Scientist: The target is a GUN4-like domain-containing protein: MIEDIKYSAFDEQAVKDILRKCWSLESSSSWTEENPASGQCNVTALVVQDNFGGEILKTLVNETWHFYNFIRGKRYDLTVDQFKVPPNYDDFPANREEAFTGINRTQYAYLSSRFDREYSQR

The starting binder is a nanobody: QLQLVESGGGLVQAGGSLRLSCTASGSTIYMGWFRQGPGKEREFVAYIYVSSGSTYYADSVKGRFTISRDNAKNTLYLQMNSLKSEDTAVYYCAALPAYSDTSRLVWGKGTRVTVSS

Structure prediction before any mutation:
Amino acid sequence: MIEDIKYSAFDEQAVKDILRKCWSLESSSSWTEENPASGQCNVTALVVQDNFGGEILKTLVNETWHFYNFIRGKRYDLTVDQFKVPPNYDDFPANREEAFTGINRTQYAYLSSRFDREYSQR
Amino acid sequence: QLQLVESGGGLVQAGGSLRLSCTASGSTIYMGWFRQGPGKEREFVAYIYVSSGSTYYADSVKGRFTISRDNAKNTLYLQMNSLKSEDTAVYYCAALPAYSDTSRLVWGKGTRVTVSS
Repeated sequence: MIEDIKYSAFDEQAVKDILRKCWSLESSSSWTEENPASGQCNVTALVVQDNFGGEILKTLVNETWHFYNFIRGKRYDLTVDQFKVPPNYDDFPANREEAFTGINRTQYAYLSSRFDREYSQR
Repeated sequence: QLQLVESGGGLVQAGGSLRLSCTASGSTIYMGWFRQGPGKEREFVAYIYVSSGSTYYADSVKGRFTISRDNAKNTLYLQMNSLKSEDTAVYYCAALPAYSDTSRLVWGKGTRVTVSS
């Protein structure tokens, strides 16, 4: 199945800058001003896939899946800053159902709508 | 809490076969196998998504191992053929629970496989 994507171009830094504005306690209960990416990997991978396409990948960090994006042949871990040391990337394929584990639909809807607004107005 | 019970490990000669089983006490998004050999870190072997039946294998076992699932029995199988001494390990069943509030894997206690040369 071919998914419609909103944007064909992917500017990693522009996306990261917008995400840092959007992340809040409404997208992750672990959010802090000092670590805004904390707990955001599931919801971020989903929203980024919605907007830019590609696949979701995963790797184990302390017995818990860490999710990130693979867009046009390149890996992007947009929430890597939550970690003091970057994880070892196993690049296992993932799907949206498993990315939704550990978050609720309200968290996803919040980030999706906030990102749409902020990114479109950049 | 989801429980996973493995069986089927044992001693086998190189070139032989074994079938591992793992029964889950509840619903899972996927089930799979990891293994840890002597003095080595735990490594991925194979997994299967429950809904789609899609499978994934580590390169080291492709063509020799087959993962499958009996949905009615909630049981995962690993058919291991053409076994090598390098396959000697404790094999752990792992699963992602369907109704978990985290992305944390649940693990079985493991079953030992020894491949003698």

How does it sit?

Colleague: With each chain numbered sequentially, not by an antibody scheme, binder Ser103 and Leu105 pair backbone to backbone with target Trp65 and Glu63. Binder Tyr30 and Leu96 also lie against Trp65, while Tyr49 reaches target Lys58 and Glu98. All structures and effects on binding here are computed, not measured.

Scientist: If we introduce L96D+S103D+R104S, should the binder improve?

Colleague: No, expect a large decline, with no reliable pose. Binder Leu96 rests on target Trp65 and Glu98, Ser103 on Phe67, and Arg104 on Glu63. Adding carboxylates and removing a positive charge probably suits this acidic surface poorly.

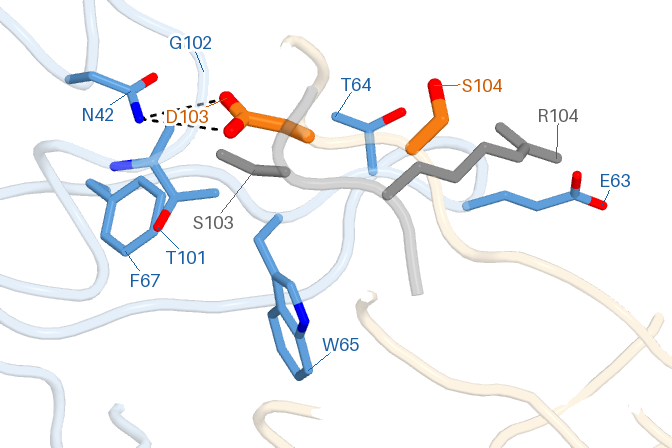
S103D+R104S near target Glu63, Trp65 and Phe67, with old side chains gray, new ones orange and target residues blue. These views use one predicted model apiece and draw its polar contacts as dashes; the discussion ignores those that don't recur across predictions.

Scientist: How does Y49S+Y56M compare with the start?

Colleague: It probably does far worse. Binder Tyr49 hydrogen-bonds to target Lys58, Glu98 and the Pro93 backbone, while Tyr56 covers Pro93. The variant cannot be placed with confidence, but serine may be too short to replace those bonds.

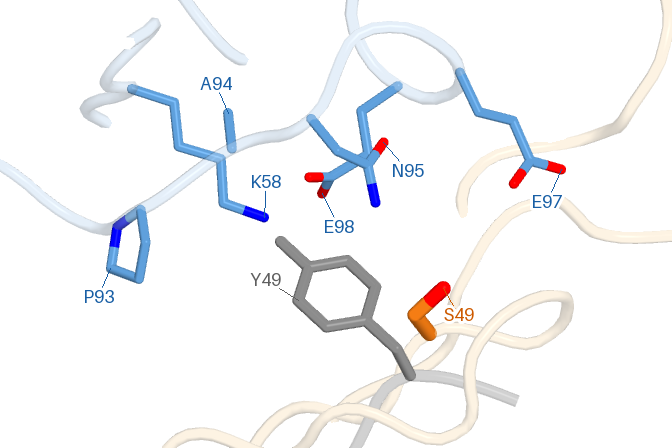
Y49S near target Lys58, Pro93 and Glu98.

Scientist: Is L96F+S103W favorable?

Colleague: No, it is predicted to be strongly unfavorable. Binder Ser103 fits among target Asn42, Trp65, Phe67 and Thr101, with Leu96 also against Trp65. Larger rings may crowd this area, though no dependable pose shows it.

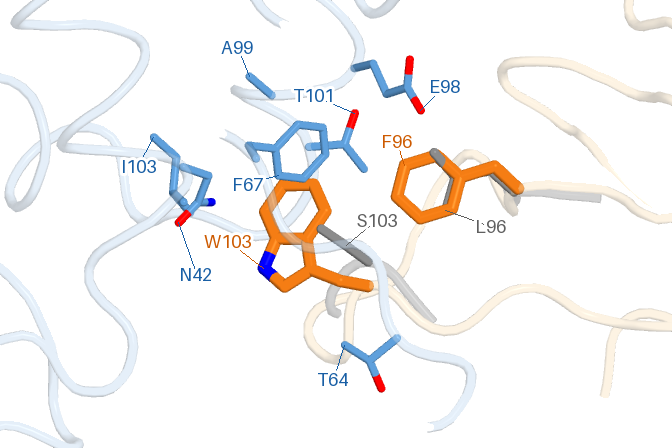
L96F+S103W near target Asn42, Phe67 and Glu98.

Scientist: Your call on Y30F+Y49I+S103G: keep, cut or indifferent?

Colleague: Cut; modelled binding worsens greatly and the pose is uncertain. Each swap removes a hydroxyl, so the binder plausibly loses side-chain hydrogen bonds to target residues such as Trp65, Lys58 and Asn42.

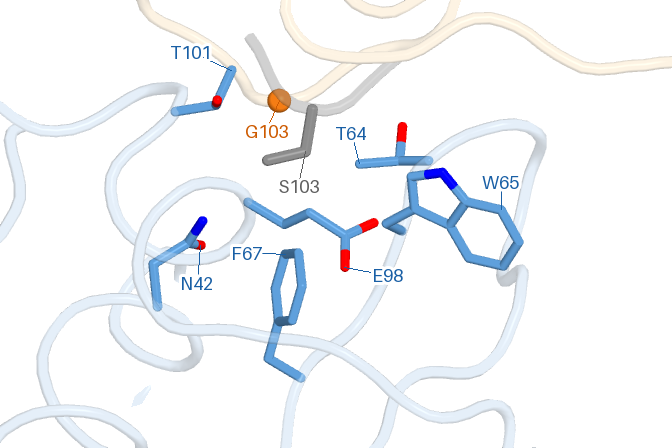
S103G near target Asn42, Trp65 and Thr101.

Scientist: Should we expect a gain from Y47W+S51F?

Colleague: No, expect a steep drop. Binder Tyr47 hydrogen-bonds to the target's Pro93 backbone, and Ser51 grazes Glu97. Losing that bond or adding bulk could be responsible, but there is no trustworthy pose to consult.

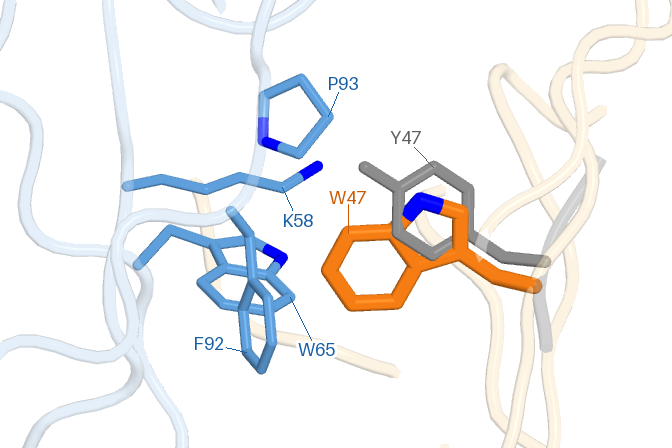
Y47W near target Lys58, Phe92 and Pro93.

Scientist: Evaluate D101L+S103V against the start.

Colleague: It probably falls far short, and its placement is unresolved. Binder Asp101 only brushes target Gly102, whereas Ser103 bonds to Asn42 and Thr101. Branched, nonpolar valine may fit that polar spot badly.

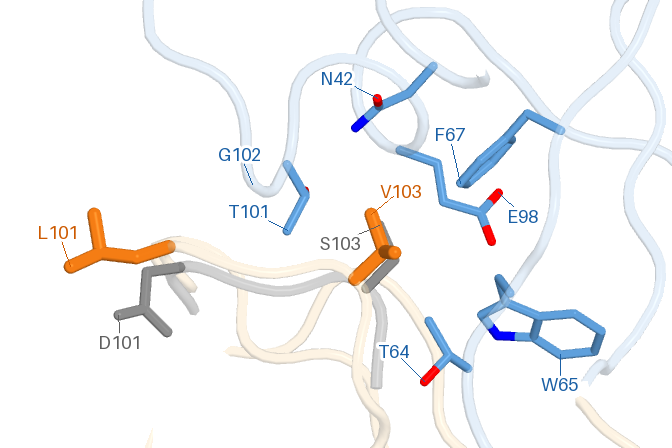
D101L+S103V near target Asn42, Thr101 and Gly102.

Scientist: Could you say whether I29H+T102Q+R104Y favors binding?

Colleague: The prediction is heavily unfavorable. Binder Ile29 leans on target Glu97 and Glu98, Thr102 skims Thr101, and Arg104 contacts Glu63 and the Asn62 backbone. Losing arginine beside a glutamate may hurt, but the new contacts are uncertain.

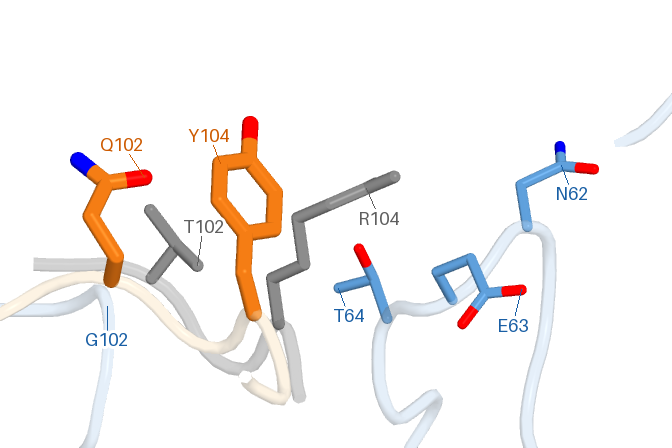
T102Q+R104Y near target Asn62, Glu63 and Gly102, with the variant laid onto the earlier pose.

Scientist: Keep or cut Y30Q+Y49R+L96V?

Colleague: Cut; predicted binding is far weaker, without a settled pose. All the replaced binder residues lie against target Trp65 or Glu98, so removing rings and shortening leucine may undo that packing.

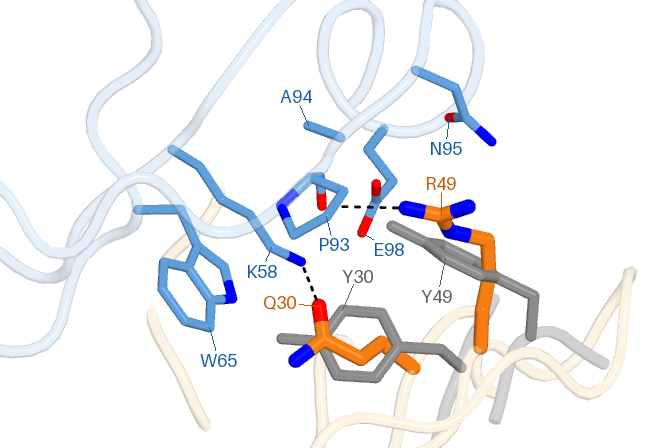
Y30Q+Y49R near target Lys58, Trp65 and Glu98.

Scientist: Would I29H+S103Q improve the binder?

Colleague: No, expect a large loss. No convincing pose emerges. Glutamine may be too long for binder Ser103's niche against target Trp65 and Phe67, or histidine may disturb the packing on Glu97 and Glu98.

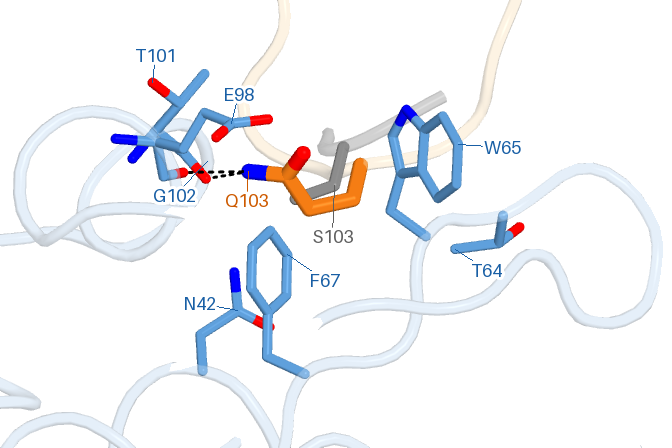
S103Q near target Asn42, Trp65 and Phe67.

Scientist: How does Y30E+S103N measure up to the start?

Colleague: It probably outperforms it, becoming the best design so far. Binder Glu30 gives up tyrosine's packing on target Trp65 but still hydrogen-bonds there, and adds a salt bridge to Lys58 despite Glu98's like charge nearby. Binder Asn103 keeps the bond to target Asn42 and the Trp65 backbone pairing. The bridge may explain the gain, though neither swap is isolated.

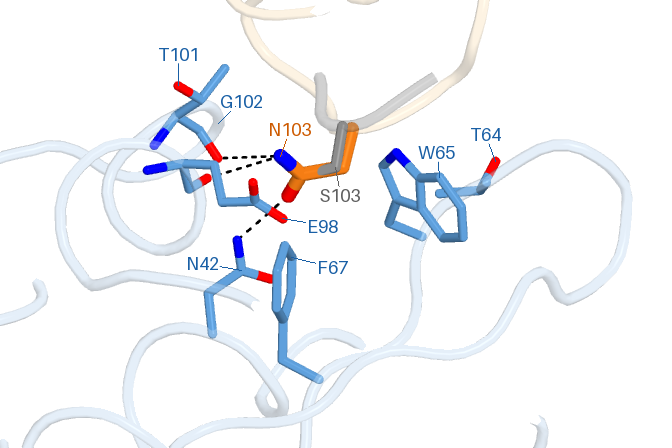
S103N near target Asn42, Trp65 and Glu98.

Scientist: Is adding P97S+S100R favorable?

Colleague: It is predicted to be neutral, and is not carried forward. Binder Pro97's faint touch on target Thr101 disappears, and position 100 trades a backbone bond to Gly102 for bonding and packing with Thr101. Binder Glu30 and Tyr49 lose bonds to target Trp65 and Glu98, respectively, so gains and losses may cancel.

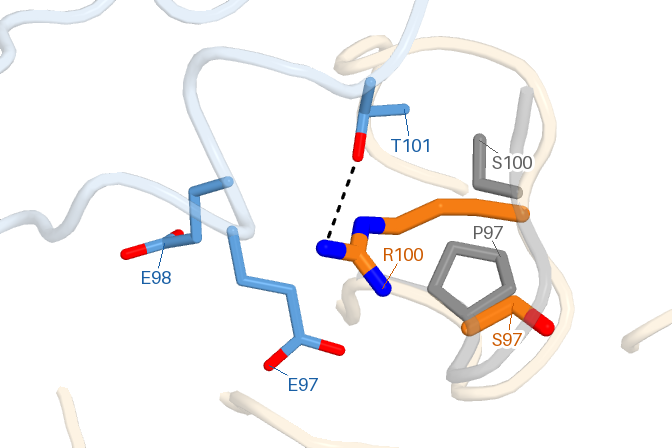
P97S+S100R near target Glu97, Glu98 and Thr101, with the old binder laid onto the new pose.

Scientist: Give me a call on Y49H+N103S.

Colleague: Keep; computed binding improves greatly, making this the best design so far. Binder His49 nestles against target Asn95 and Glu98 without tyrosine's hydrogen bonds. The restored Ser103 regains a bond to target Thr101, and binder Leu96 packs against Glu98 again. A smaller ring may fit better here, but the swaps act together.

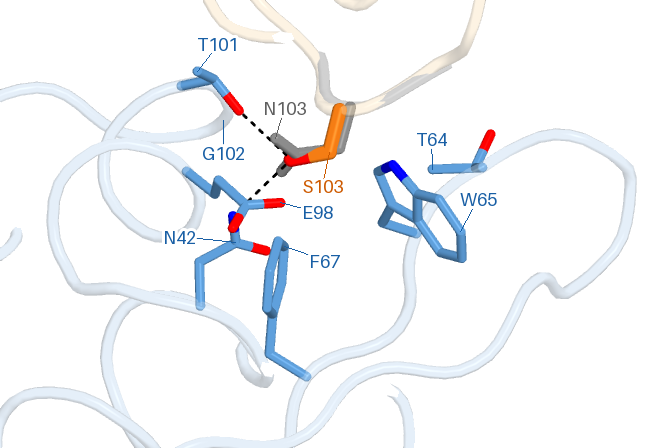
N103S near target Asn42, Phe67 and Thr101.

Scientist: If we add E30S+S52D+A98R, should it improve?

Colleague: Yes, improvement is expected, and all three carry forward. Binder Arg98 forms a salt bridge with target Glu97, where alanine had no lasting contact. Binder Ser30 gives up the bridge to target Lys58 but hydrogen-bonds to Glu98, while position 52 stays without a steady partner. Binder His49 now bonds to target Lys58, and Tyr47 shifts from Pro93 to Trp65. Better charge matching with the glutamates is a plausible cause.

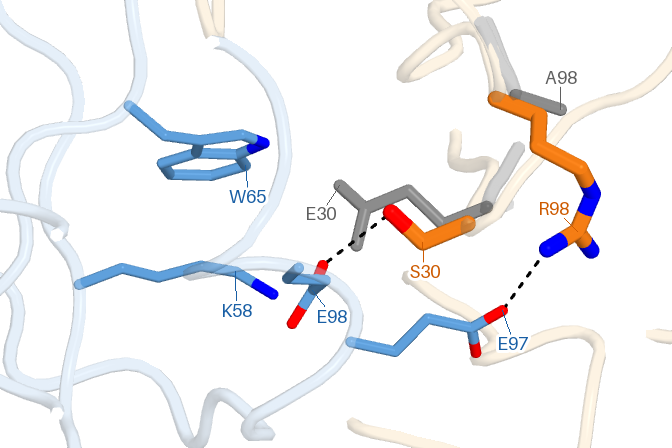
E30S+A98R near target Lys58, Glu97 and Glu98.

Scientist: Compare R98A+S103N+R104K with the best design so far.

Colleague: It probably underperforms. Binder Lys104 still lies on target Glu63, but Ala98 loses the Glu97 bridge, and Asn103 lacks serine's bonds to Thr101. Either loss could matter.

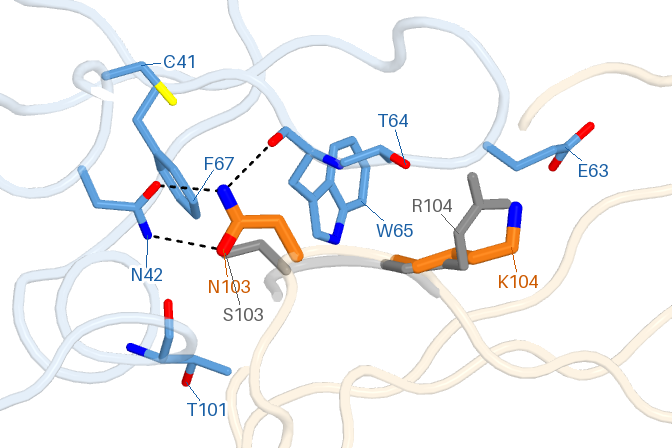
S103N+R104K near target Asn42, Glu63 and Thr101.

Scientist: Is I29T+D101R+R104W a favorable change?

Colleague: No, it is modelled as unfavorable. Binder Thr29 keeps isoleucine's contact with target Glu97 but loses Glu98. Binder Arg101 only skims the target, as aspartate did, and Trp104 stays on Glu63. Binder Ser103 also loses its bonds to target Thr101, which may contribute.

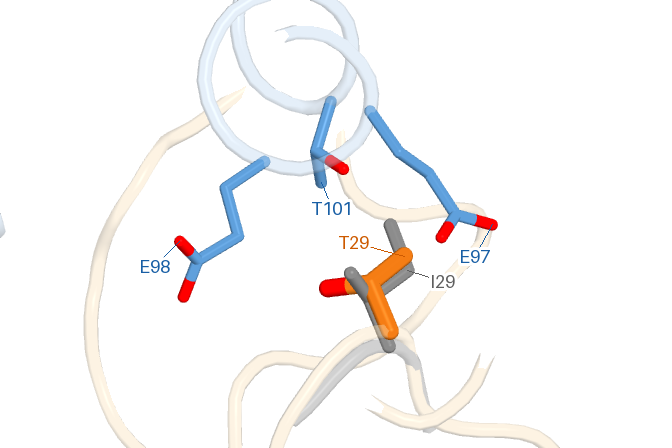
I29T near target Glu97, Glu98 and Thr101.

Scientist: R98N+R104Y: keep, cut or indifferent?

Colleague: Cut; expected binding falls sharply. Binder Asn98 loses the bridge to target Glu97, while Tyr104 still rests on Glu63. Removing both positive charges beside glutamates may cost more than the contacts suggest.

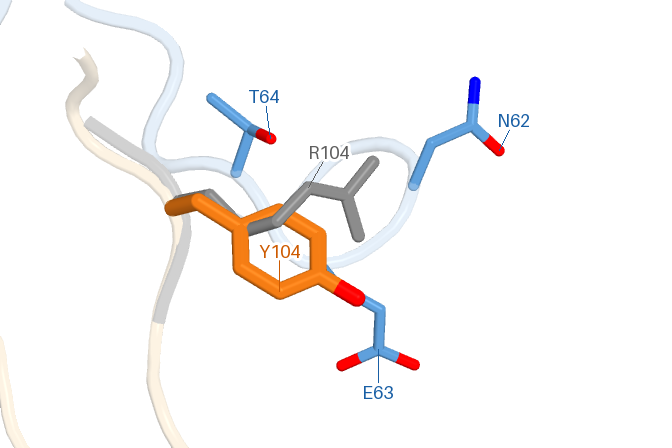
R104Y near target Asn62, Glu63 and Thr64.

Scientist: Should Y47D+Y56W+R98N bring an improvement?

Colleague: No, expect a decline. Binder Asp47 trades contact with target Trp65 for a Lys58 salt bridge, close to negatively charged Glu98. Binder Trp56 covers target Phe92 as well as Pro93. These gains apparently cannot offset the losses, which include the binder's Arg98 bridge and His49's bond to target Lys58.

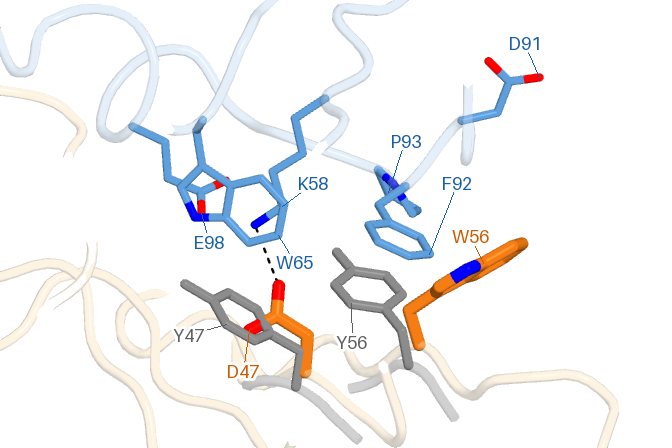
Y47D+Y56W near target Lys58, Trp65, Phe92 and Pro93.

Scientist: How does Y56F+R104Y compare with the best design so far?

Colleague: It probably does much worse. Binder Phe56 keeps target Pro93 and adds Phe92, but Tyr104 merely grazes Glu63, and Tyr47 leaves Trp65 for Lys58. Every step containing R104Y fares very poorly, which casts suspicion on it, although it never appears alone.

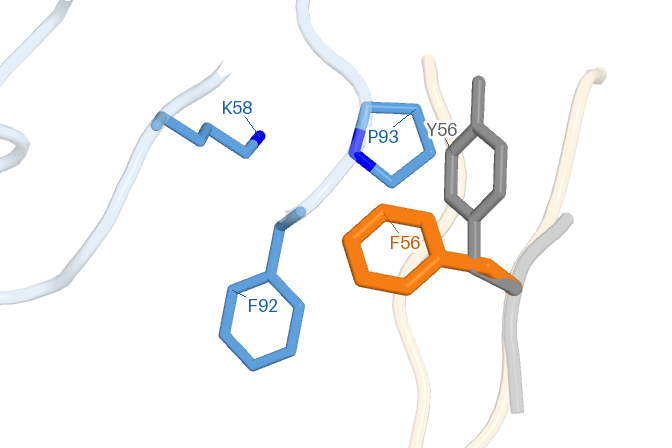
Y56F near target Lys58, Phe92 and Pro93.

Scientist: Which design is best overall?

Colleague: The one carrying Y30S+Y49H+S52D+A98R, predicted to bind far better than the start: QLQLVESGGGLVQAGGSLRLSCTASGSTISMGWFRQGPGKEREFVAYIHVSDGSTYYADSVKGRFTISRDNAKNTLYLQMNSLKSEDTAVYYCAALPRYSDTSRLVWGKGTRVTVSS

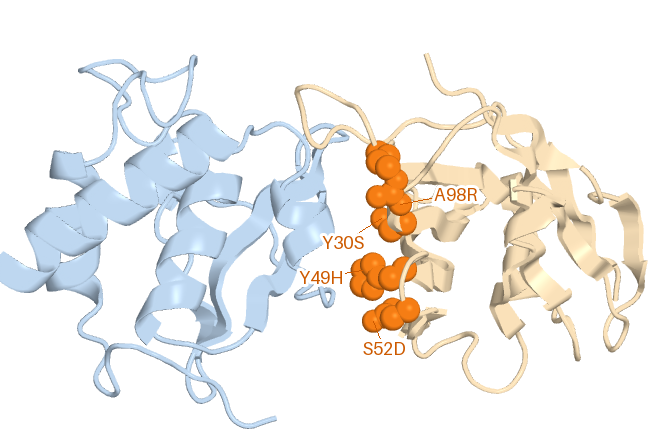
The final complex, with the target pale blue, the binder pale orange and side chains that differ from the start as orange spheres.

Scientist: What does this target want from a binder?

Colleague: The predictions favor backbone pairing from binder positions 103 and 105 to target Trp65 and Glu63, with a small polar side chain at 103. Serine appears in the best design, and asparagine can be tolerated. Around that pairing, binder Tyr47, Leu96 and Leu105 cover target Trp65, while Phe34, Phe44 and Tyr56 meet target Leu60, Phe92 and Pro93, respectively.

They also favor complementing the target's glutamates: binder Arg98 at Glu97, compact polar Ser30 and His49 at Glu98, and Arg42, Arg104 and Trp107 at Glu63. Variants with bulky, acidic or nonpolar residues at binder position 103, with tyrosine at 104, or with Arg98 removed fare worse. Since every step combines swaps, these preferences for single positions remain inferences.